# Antibody mutations at the surface of an ABM domain

A lone tryptophan stands out in this site on an ABM domain-containing protein, where a helical stretch leads through a short loop into a strand rich in charged and polar residues. The binder is an antibody Fv. All structures and outcomes here come from computation, and no affinity has been measured.

Target: MLLIIGTIRLPPDRLDEARPVMERMVRASRAEDGCLEYSYAQDVLDPGLIRITEVWRARPALDAHFRSPHLADWRASWPGLGIGERNLVLYEAGEAMPT

Starting Fv: VH: QVQLVQSGAEVKKPGSSVKVSCKASGYTFTFYNIHWVRQAPGQGLEWMGIIEVLDGYPYYNQRFKGRVTITADESTSTAYMELSSLRSEDTAVYYCARGDNNDNYLDYWGQGTLVTVSS VL: DIVMTQTPLSLSVTPGQPASISCRSSQSFYKSDGKRYLHWYLQKPGQSPQLLIYKASNRASGVPDRFSGSGSGTDFTLKISRVEAEDVGVYYCMQAPVFLATFGQGTKLEIK

Folding the sequences together gives this model.
Amino acid sequence: MLLIIGTIRLPPDRLDEARPVMERMVRASRAEDGCLEYSYAQDVLDPGLIRITEVWRARPALDAHFRSPHLADWRASWPGLGIGERNLVLYEAGEAMPT
Amino acid sequence: QVQLVQSGAEVKKPGSSVKVSCKASGYTFTFYNIHWVRQAPGQGLEWMGIIEVLDGYPYYNQRFKGRVTITADESTSTAYMELSSLRSEDTAVYYCARGDNNDNYLDYWGQGTLVTVSS
Amino acid sequence: DIVMTQTPLSLSVTPGQPASISCRSSQSFYKSDGKRYLHWYLQKPGQSPQLLIYKASNRASGVPDRFSGSGSGTDFTLKISRVEAEDVGVYYCMQAPVFLATFGQGTKLEIK
Repeated sequence: MLLIIGTIRLPPDRLDEARPVMERMVRASRAEDGCLEYSYAQDVLDPGLIRITEVWRARPALDAHFRSPHLADWRASWPGLGIGERNLVLYEAGEAMPT
Repeated sequence: QVQLVQSGAEVKKPGSSVKVSCKASGYTFTFYNIHWVRQAPGQGLEWMGIIEVLDGYPYYNQRFKGRVTITADESTSTAYMELSSLRSEDTAVYYCARGDNNDNYLDYWGQGTLVTVSS
Repeated sequence: DIVMTQTPLSLSVTPGQPASISCRSSQSFYKSDGKRYLHWYLQKPGQSPQLLIYKASNRASGVPDRFSGSGSGTDFTLKISRVEAEDVGVYYCMQAPVFLATFGQGTKLEIK
């Protein structure tokens, strides 16, 4: 499994504008083959901080995601939405175990 | 050891294009980004753009207004910068540099490629 | 457009004396001190630029401890506690958030 965990930051006054763009990105990514989790979440104490969690079955699924039109559209929207801060890390993980 | 080795100097006519290569070695190519920076004679550094090597997605300084194309080939660990519709003011040394994925500090630089545009 | 303003643009220093270079950004970051994206480079005569300070205050590998960086928000400073002849060159600050990087104009340091 591959995990991408981290954050992006945008000005809070741009959140209403960004929300439908983020929704489209999340819905399209969740529909991809090999996407096990794809979530954007607003931090409850920091309204401009969006927490990102992605789980991919394997590298071929993540590579297909990187070539997707919806990722390209999402990345192209970042300058106009004021998204300029990113902290994302890729982890390799073993199989998930319920707790 | 980390190295970025650029292609050799070029002399070009106005209106043509140039494509500069940057071959990376000594690290995992997809773990870092590649930036392109130019320096005209006697001038400061000008940031041209970045490619996020992991996903192949480039971003450009709007001053170049669609004249610059940045690509990466993971199989050869090589990044490319192509500048089209060359003008005399594009005469500069062109650098590639490695940046980390999140903070983009440029820790290793290529040797530079002189591009001369003469009319 | 983001503007990075360096002060002074030229600096002439007697060896052994301190030097200070200021860098001011036209852009701040919401709920951030901006240190993460502020970096300093030295370009020695005839050479490629080299990383000097990253994330406002961290010295790159091999950089002597006479170099220090400080600041936050939009105002940052590079200090050299005791200038040596090998410090000659042009110093650049850079602000580099994701998808955008901008260099200052450069500060030329000379020995007088």

Antibody residues carry the prefix H: (heavy) or L: (light), and target residues have none. Numbering is sequential along each chain.

At the start, CDR-H2 lies against Phe66, Ala72 and Arg75, with H:Glu52 forming salt bridges to Arg75 and Arg86. CDR-H3 hydrogen-bonds to the strand at Arg86 and Leu88, CDR-L1 covers Glu85, and CDR-L3 meets the tryptophan, Trp78. Each mutant is compared with the parent sequence, meaning the best design so far.

## 1. L:Lys31Met and L:Phe99Ser

This pair is predicted to improve binding and is carried forward. Methionine settles against Glu85, whereas lysine only grazes the target, and L:Tyr30 and L:Arg36 gain packing on Arg9 and Glu85 respectively. Serine gives up the ring's contact with Trp78. The CDR-L1 gains may outweigh that loss, but neither mutation is tested alone.

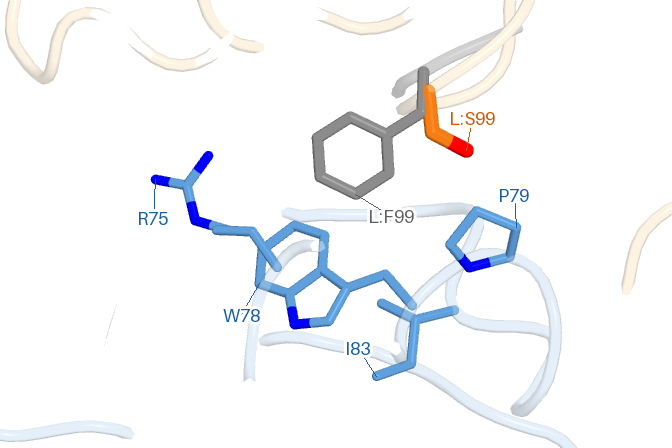
L:Phe99Ser beside Arg75, Trp78, Pro79 and Ile83, with the old side chain gray, the new one orange and target residues blue. Each close-up shows one of several predicted models, with close polar atoms joined by dashes; the text counts only contacts that most of the models share.

## 2. L:Asp33Gly

Predicted binding is essentially unchanged, so the parent sequence stays. The aspartate only brushes Glu85, and glycine makes no lasting contact. L:Met31 moves from Glu85 to Arg9, and L:Arg36 loses its Glu85 packing, apparently at little net cost.

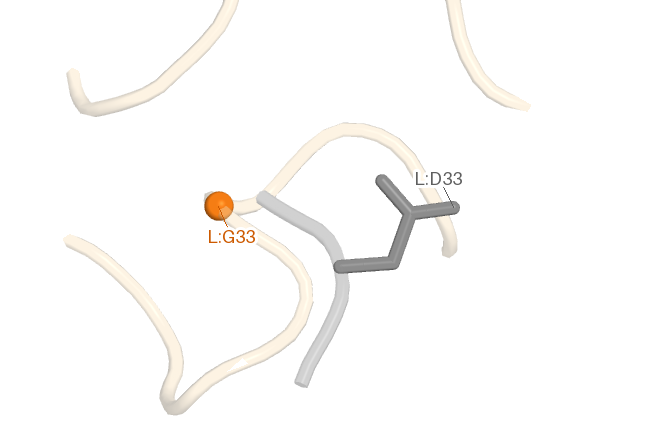
L:Asp33Gly, with the old binder laid onto the new pose and no target residue near enough to draw.

## 3. H:Tyr59Arg

Arginine here is predicted to impair binding severely. The tyrosine lies against Arg75 and hydrogen-bonds to its backbone, while the mutant cannot be placed reliably on the target. Replacing that ring with a positive charge beside Arg75 plausibly causes repulsion.

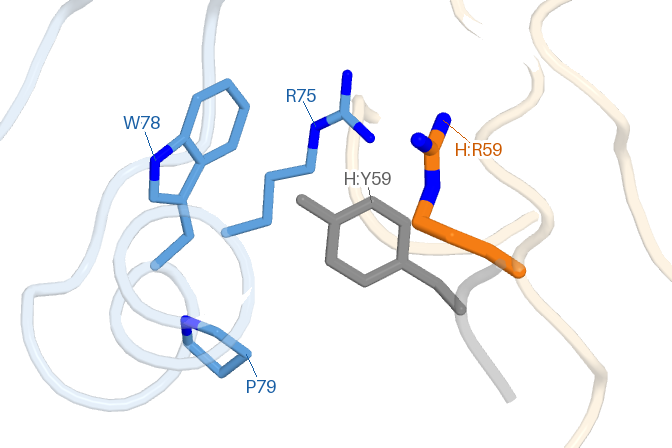
H:Tyr59Arg near Arg75, Trp78 and Pro79.

## 4. H:Asn101Asp and L:Ser32Arg

Together, these are predicted to impair binding greatly. In the parent sequence, H:Asn101 bonds through its backbone to Arg86, and L:Ser32 hydrogen-bonds to Glu85. The new charges look complementary to those partners, yet no dependable pose emerges. Arginine may be too bulky for the serine's place, though either mutation could be responsible.

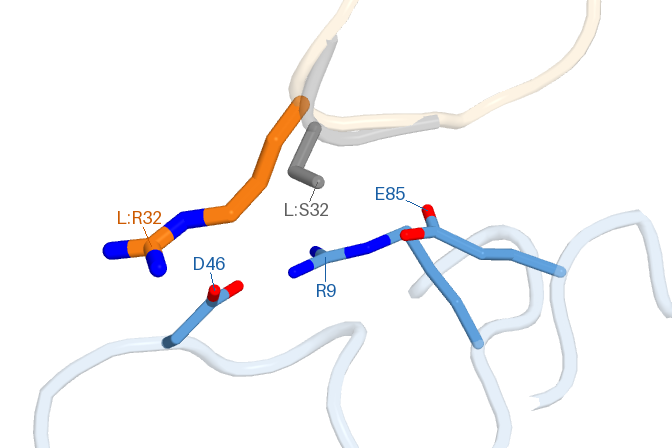
L:Ser32Arg with Arg9, Asp46 and Glu85.

## 5. L:Met31Gln and L:Ser99Ile

This mutant is predicted to impair binding sharply, and its placement is uncertain. Glutamine puts a polar amide where methionine rests on Glu85. Isoleucine adds a branched side chain where serine just reaches Pro79 and Ile83. Their effects cannot be separated here.

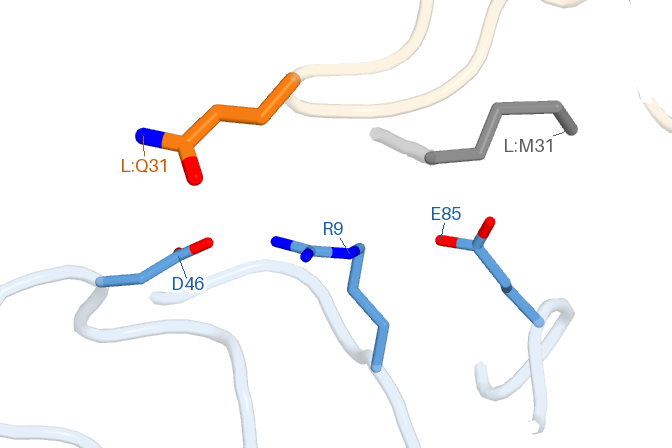
L:Met31Gln laid onto the parent's pose, near Arg9, Asp46 and Glu85.

## 6. L:Arg36Tyr

The swap is predicted to impair binding. Arginine forms a salt bridge with Glu85 and hydrogen-bonds to Asn87 and the Arg86 backbone. The mutant has no trustworthy pose, but a neutral ring with one hydroxyl is unlikely to reproduce that network.

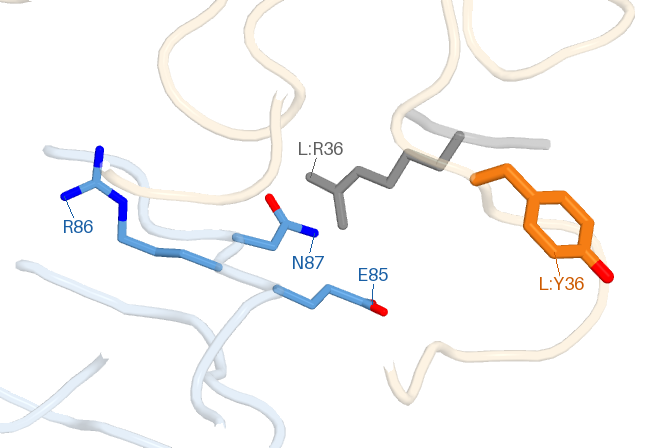
L:Arg36Tyr alongside Glu85, Arg86 and Asn87.

## 7. L:Tyr30Trp

Enlarging this ring is predicted to impair binding badly. Tyrosine fits along the target from Arg9 to Pro12, whereas tryptophan leaves the complex poorly defined. The indole may not fit the same space.

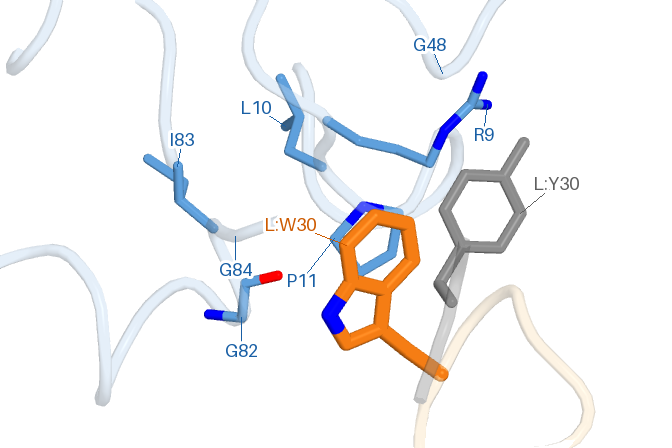
L:Tyr30Trp among Arg9, Leu10, Pro11 and the Gly82–Gly84 loop.

## 8. H:Asp55Thr

Threonine is predicted to improve binding, and it joins the parent sequence. It keeps the aspartate's contact with Phe66 and adds Leu71, at the price of a salt bridge to Arg75. Its methyl group probably suits this hydrophobic patch better than a carboxylate does.

Elsewhere, H:Glu52 gains packing on Arg75, H:Tyr57 reaches Ala76, and a hydrogen bond to Arg86 passes from H:Asn101 to H:Asn102. H:Glu74 loses a salt bridge to the target's Arg59, and L:Arg36 loses packing on Glu85.

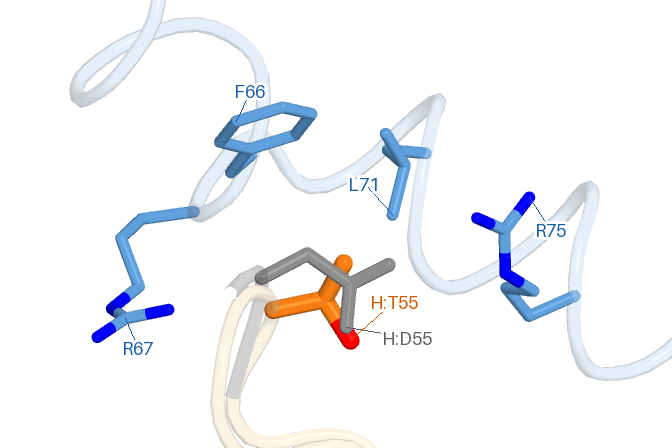
H:Asp55Thr with Phe66, Arg67, Leu71 and Arg75.

## 9. L:Ser99Val

This mutation is predicted to impair binding heavily. Serine only skims Pro79, so lost contacts do not explain the result, and the mutant offers no reliable pose to inspect. Branching at the β-carbon might disturb CDR-L3, which would also fit the isoleucine in mutant 5.

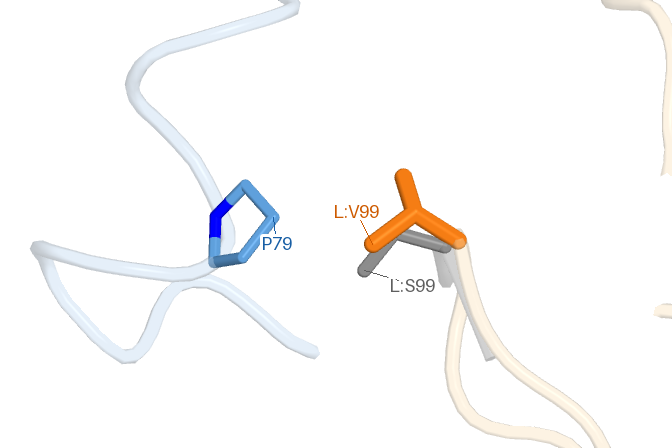
L:Ser99Val next to Pro79.

## 10. L:Tyr30Ile

Isoleucine is predicted to impair binding by a wide margin, with no settled pose. In the current parent sequence the tyrosine merely brushes Glu85, too little to account for the drop. It may instead help shape CDR-L1.

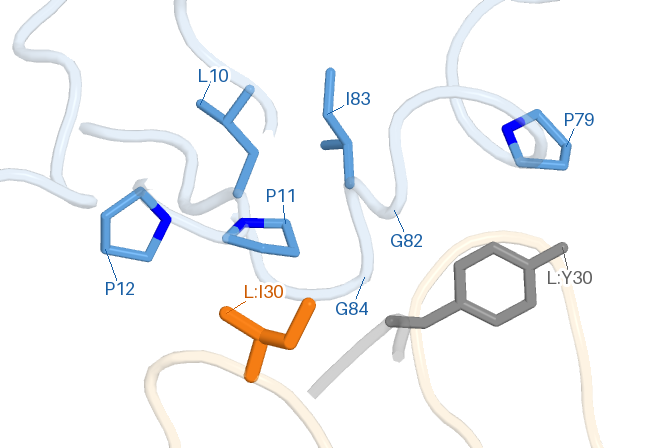
L:Tyr30Ile laid onto the parent's pose, near Leu10–Pro12, Pro79 and Gly82–Gly84.

## 11. L:Tyr30Leu and L:Val98Phe

The combination is predicted to impair binding drastically and cannot be positioned with confidence. L:Tyr30 has little direct contact, but L:Val98 nestles against Trp78, Gly84, Glu85 and Arg86 and shares a backbone hydrogen bond with Gly84. Phenylalanine could crowd that spot, although losing the tyrosine might be enough by itself.

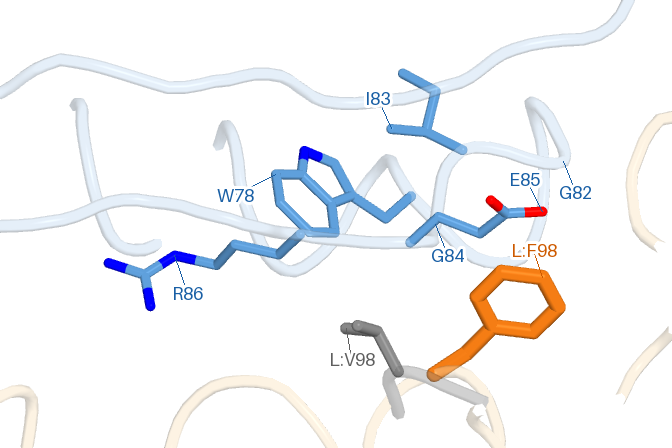
L:Val98Phe with Trp78 and Gly82–Arg86.

## 12. H:Gly56Glu and L:Asp33Tyr

These two are predicted to impair binding strongly, leaving the pose unresolved. The contacts offer no explanation, since the glycine has no steady partner and the aspartate hardly reaches Glu85. Lost backbone freedom or added bulk could be the cause.

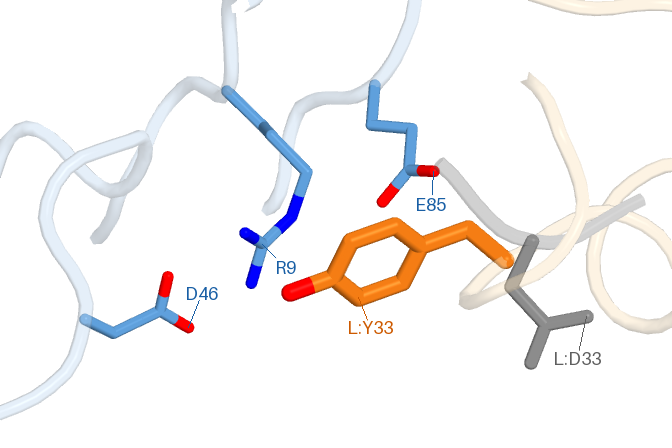
L:Asp33Tyr laid onto the parent's pose, beside Arg9, Asp46 and Glu85.

## 13. H:Asn101Tyr

Tyrosine is predicted to improve binding and is kept. In the parent sequence, asparagine now only grazes Arg86. Tyrosine packs against that arginine, restores the backbone hydrogen bond, and hydrogen-bonds to both Arg75 and Arg86, though H:Asn102 loses its bond to Arg86. A ring with a polar tip seems well matched to these flat, hydrogen-bond-donating guanidinium groups.

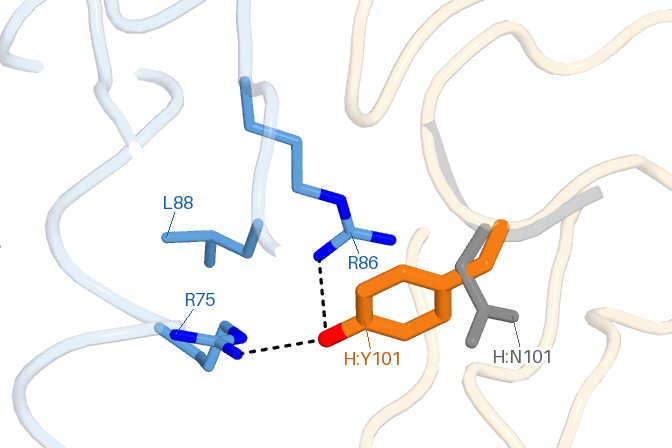
H:Asn101Tyr with Arg75, Arg86 and Leu88.

## 14. L:Tyr37Leu and L:Ser99Phe

Jointly, these are predicted to improve binding, and both enter the parent sequence. The restored phenylalanine covers Trp78, Pro79, Ile83 and Gly84, where serine makes only glancing contact. Leucine just reaches Gly84, surrendering the tyrosine's Glu85 packing and its bond to the Arg86 backbone. L:Tyr30 also leaves Pro11, and L:Val98 leaves Glu85.

Hydrophobic burial may pay for those losses. However, mutant 1 comes out ahead while removing this same ring, so its value may depend on its neighbors, and neither mutation can take sole credit.

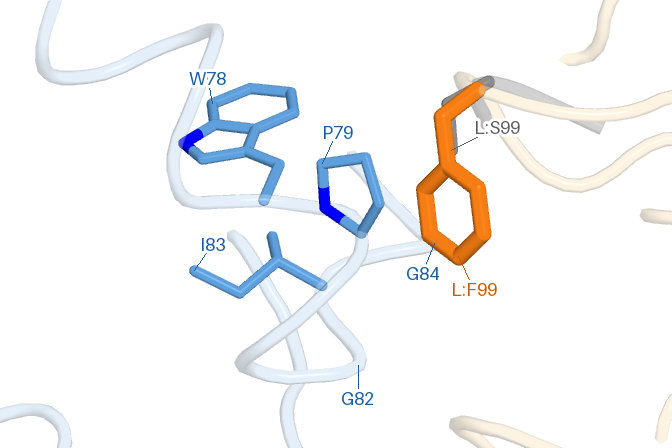
L:Ser99Phe beside Trp78, Pro79 and Gly82–Gly84.

## 15. H:Tyr57Thr and L:Tyr30Phe

Replacing both tyrosines is predicted to impair binding. H:Tyr57 spans Ala72, Arg75 and Ala76, but threonine reaches only Arg75, and H:Thr55 loses Phe66. L:Phe30 keeps Gly82 and Gly84 and adds Arg9 and Pro11, while L:Phe99 gains Gly82. Reduced coverage of the helix is a plausible cause, although the missing L:Tyr30 hydroxyl could also matter.

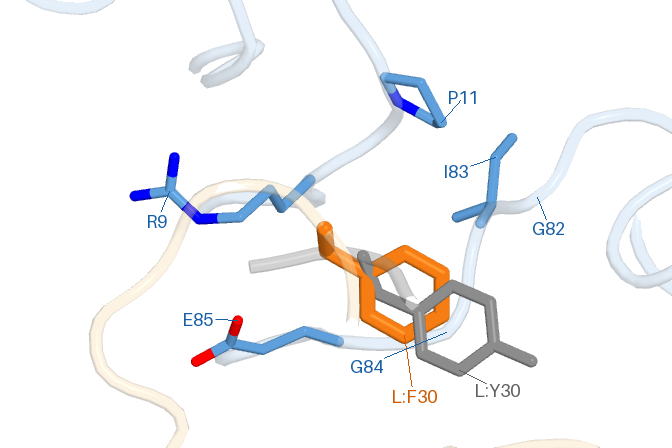
L:Tyr30Phe with Arg9, Pro11 and Gly82–Glu85.

## 16. H:Thr55Ser and H:Tyr101Asn

This pair is predicted to impair binding severely, and the pose shifts. Serine lacks threonine's methyl and trades packing on Phe66 and Leu71 for faint contact with Phe66 and Arg67. Asparagine retains the backbone bond to Arg86 but loses the ring's packing and its Arg75 hydrogen bond. H:Glu52 also loses its Arg86 salt bridge, and H:Tyr57 slips off Arg75 and Ala76. New contacts from H:Asn102 and CDR-L1 apparently do not compensate.

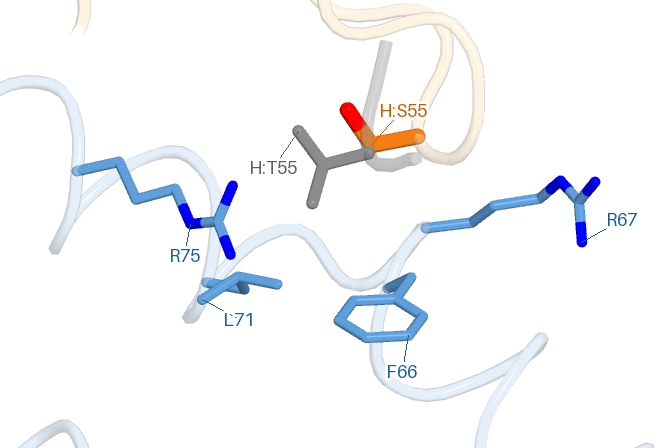
H:Thr55Ser near Phe66, Arg67, Leu71 and Arg75.

## What the target wants

Mutant 14 is the best of the series and is predicted to bind far better than the start. It carries H:Asp55Thr, H:Asn101Tyr, L:Lys31Met and L:Tyr37Leu.

Final Fv: VH: QVQLVQSGAEVKKPGSSVKVSCKASGYTFTFYNIHWVRQAPGQGLEWMGIIEVLTGYPYYNQRFKGRVTITADESTSTAYMELSSLRSEDTAVYYCARGDYNDNYLDYWGQGTLVTVSS VL: DIVMTQTPLSLSVTPGQPASISCRSSQSFYMSDGKRLLHWYLQKPGQSPQLLIYKASNRASGVPDRFSGSGSGTDFTLKISRVEAEDVGVYYCMQAPVFLATFGQGTKLEIK

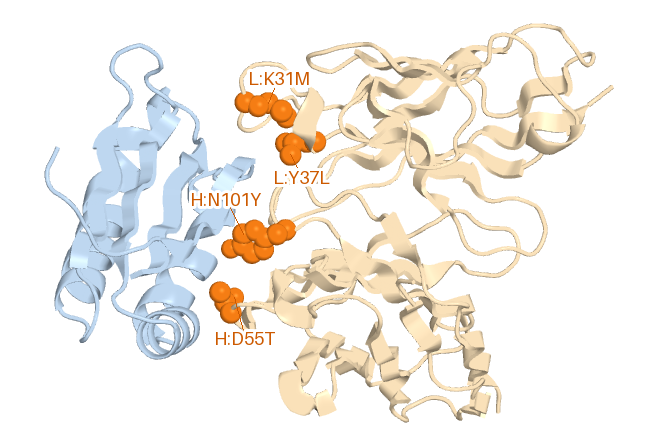
The final complex, with the target pale blue, the binder pale orange and side chains that differ from the start as orange spheres.

The predictions favor surrounding Arg75 and Arg86 with an acid, H:Glu52, and with the rings of H:Tyr57, H:Tyr59 and H:Tyr101. The Phe66 and Leu71 patch suits the nonpolar groups of H:Leu54 and H:Thr55. Along Glu85–Leu88, polar partners are favored, with L:Arg36 supplying a salt bridge and H:Asn102 hydrogen bonds. Trp78 and the adjoining loop take compact L:Val98 and, in the final context, aromatic L:Phe99.

The predictions also favor keeping L:Tyr30, where tryptophan and isoleucine each fare badly. They argue against arginine at H:59, against trading L:Arg36 for tyrosine, and against β-branched side chains at L:99.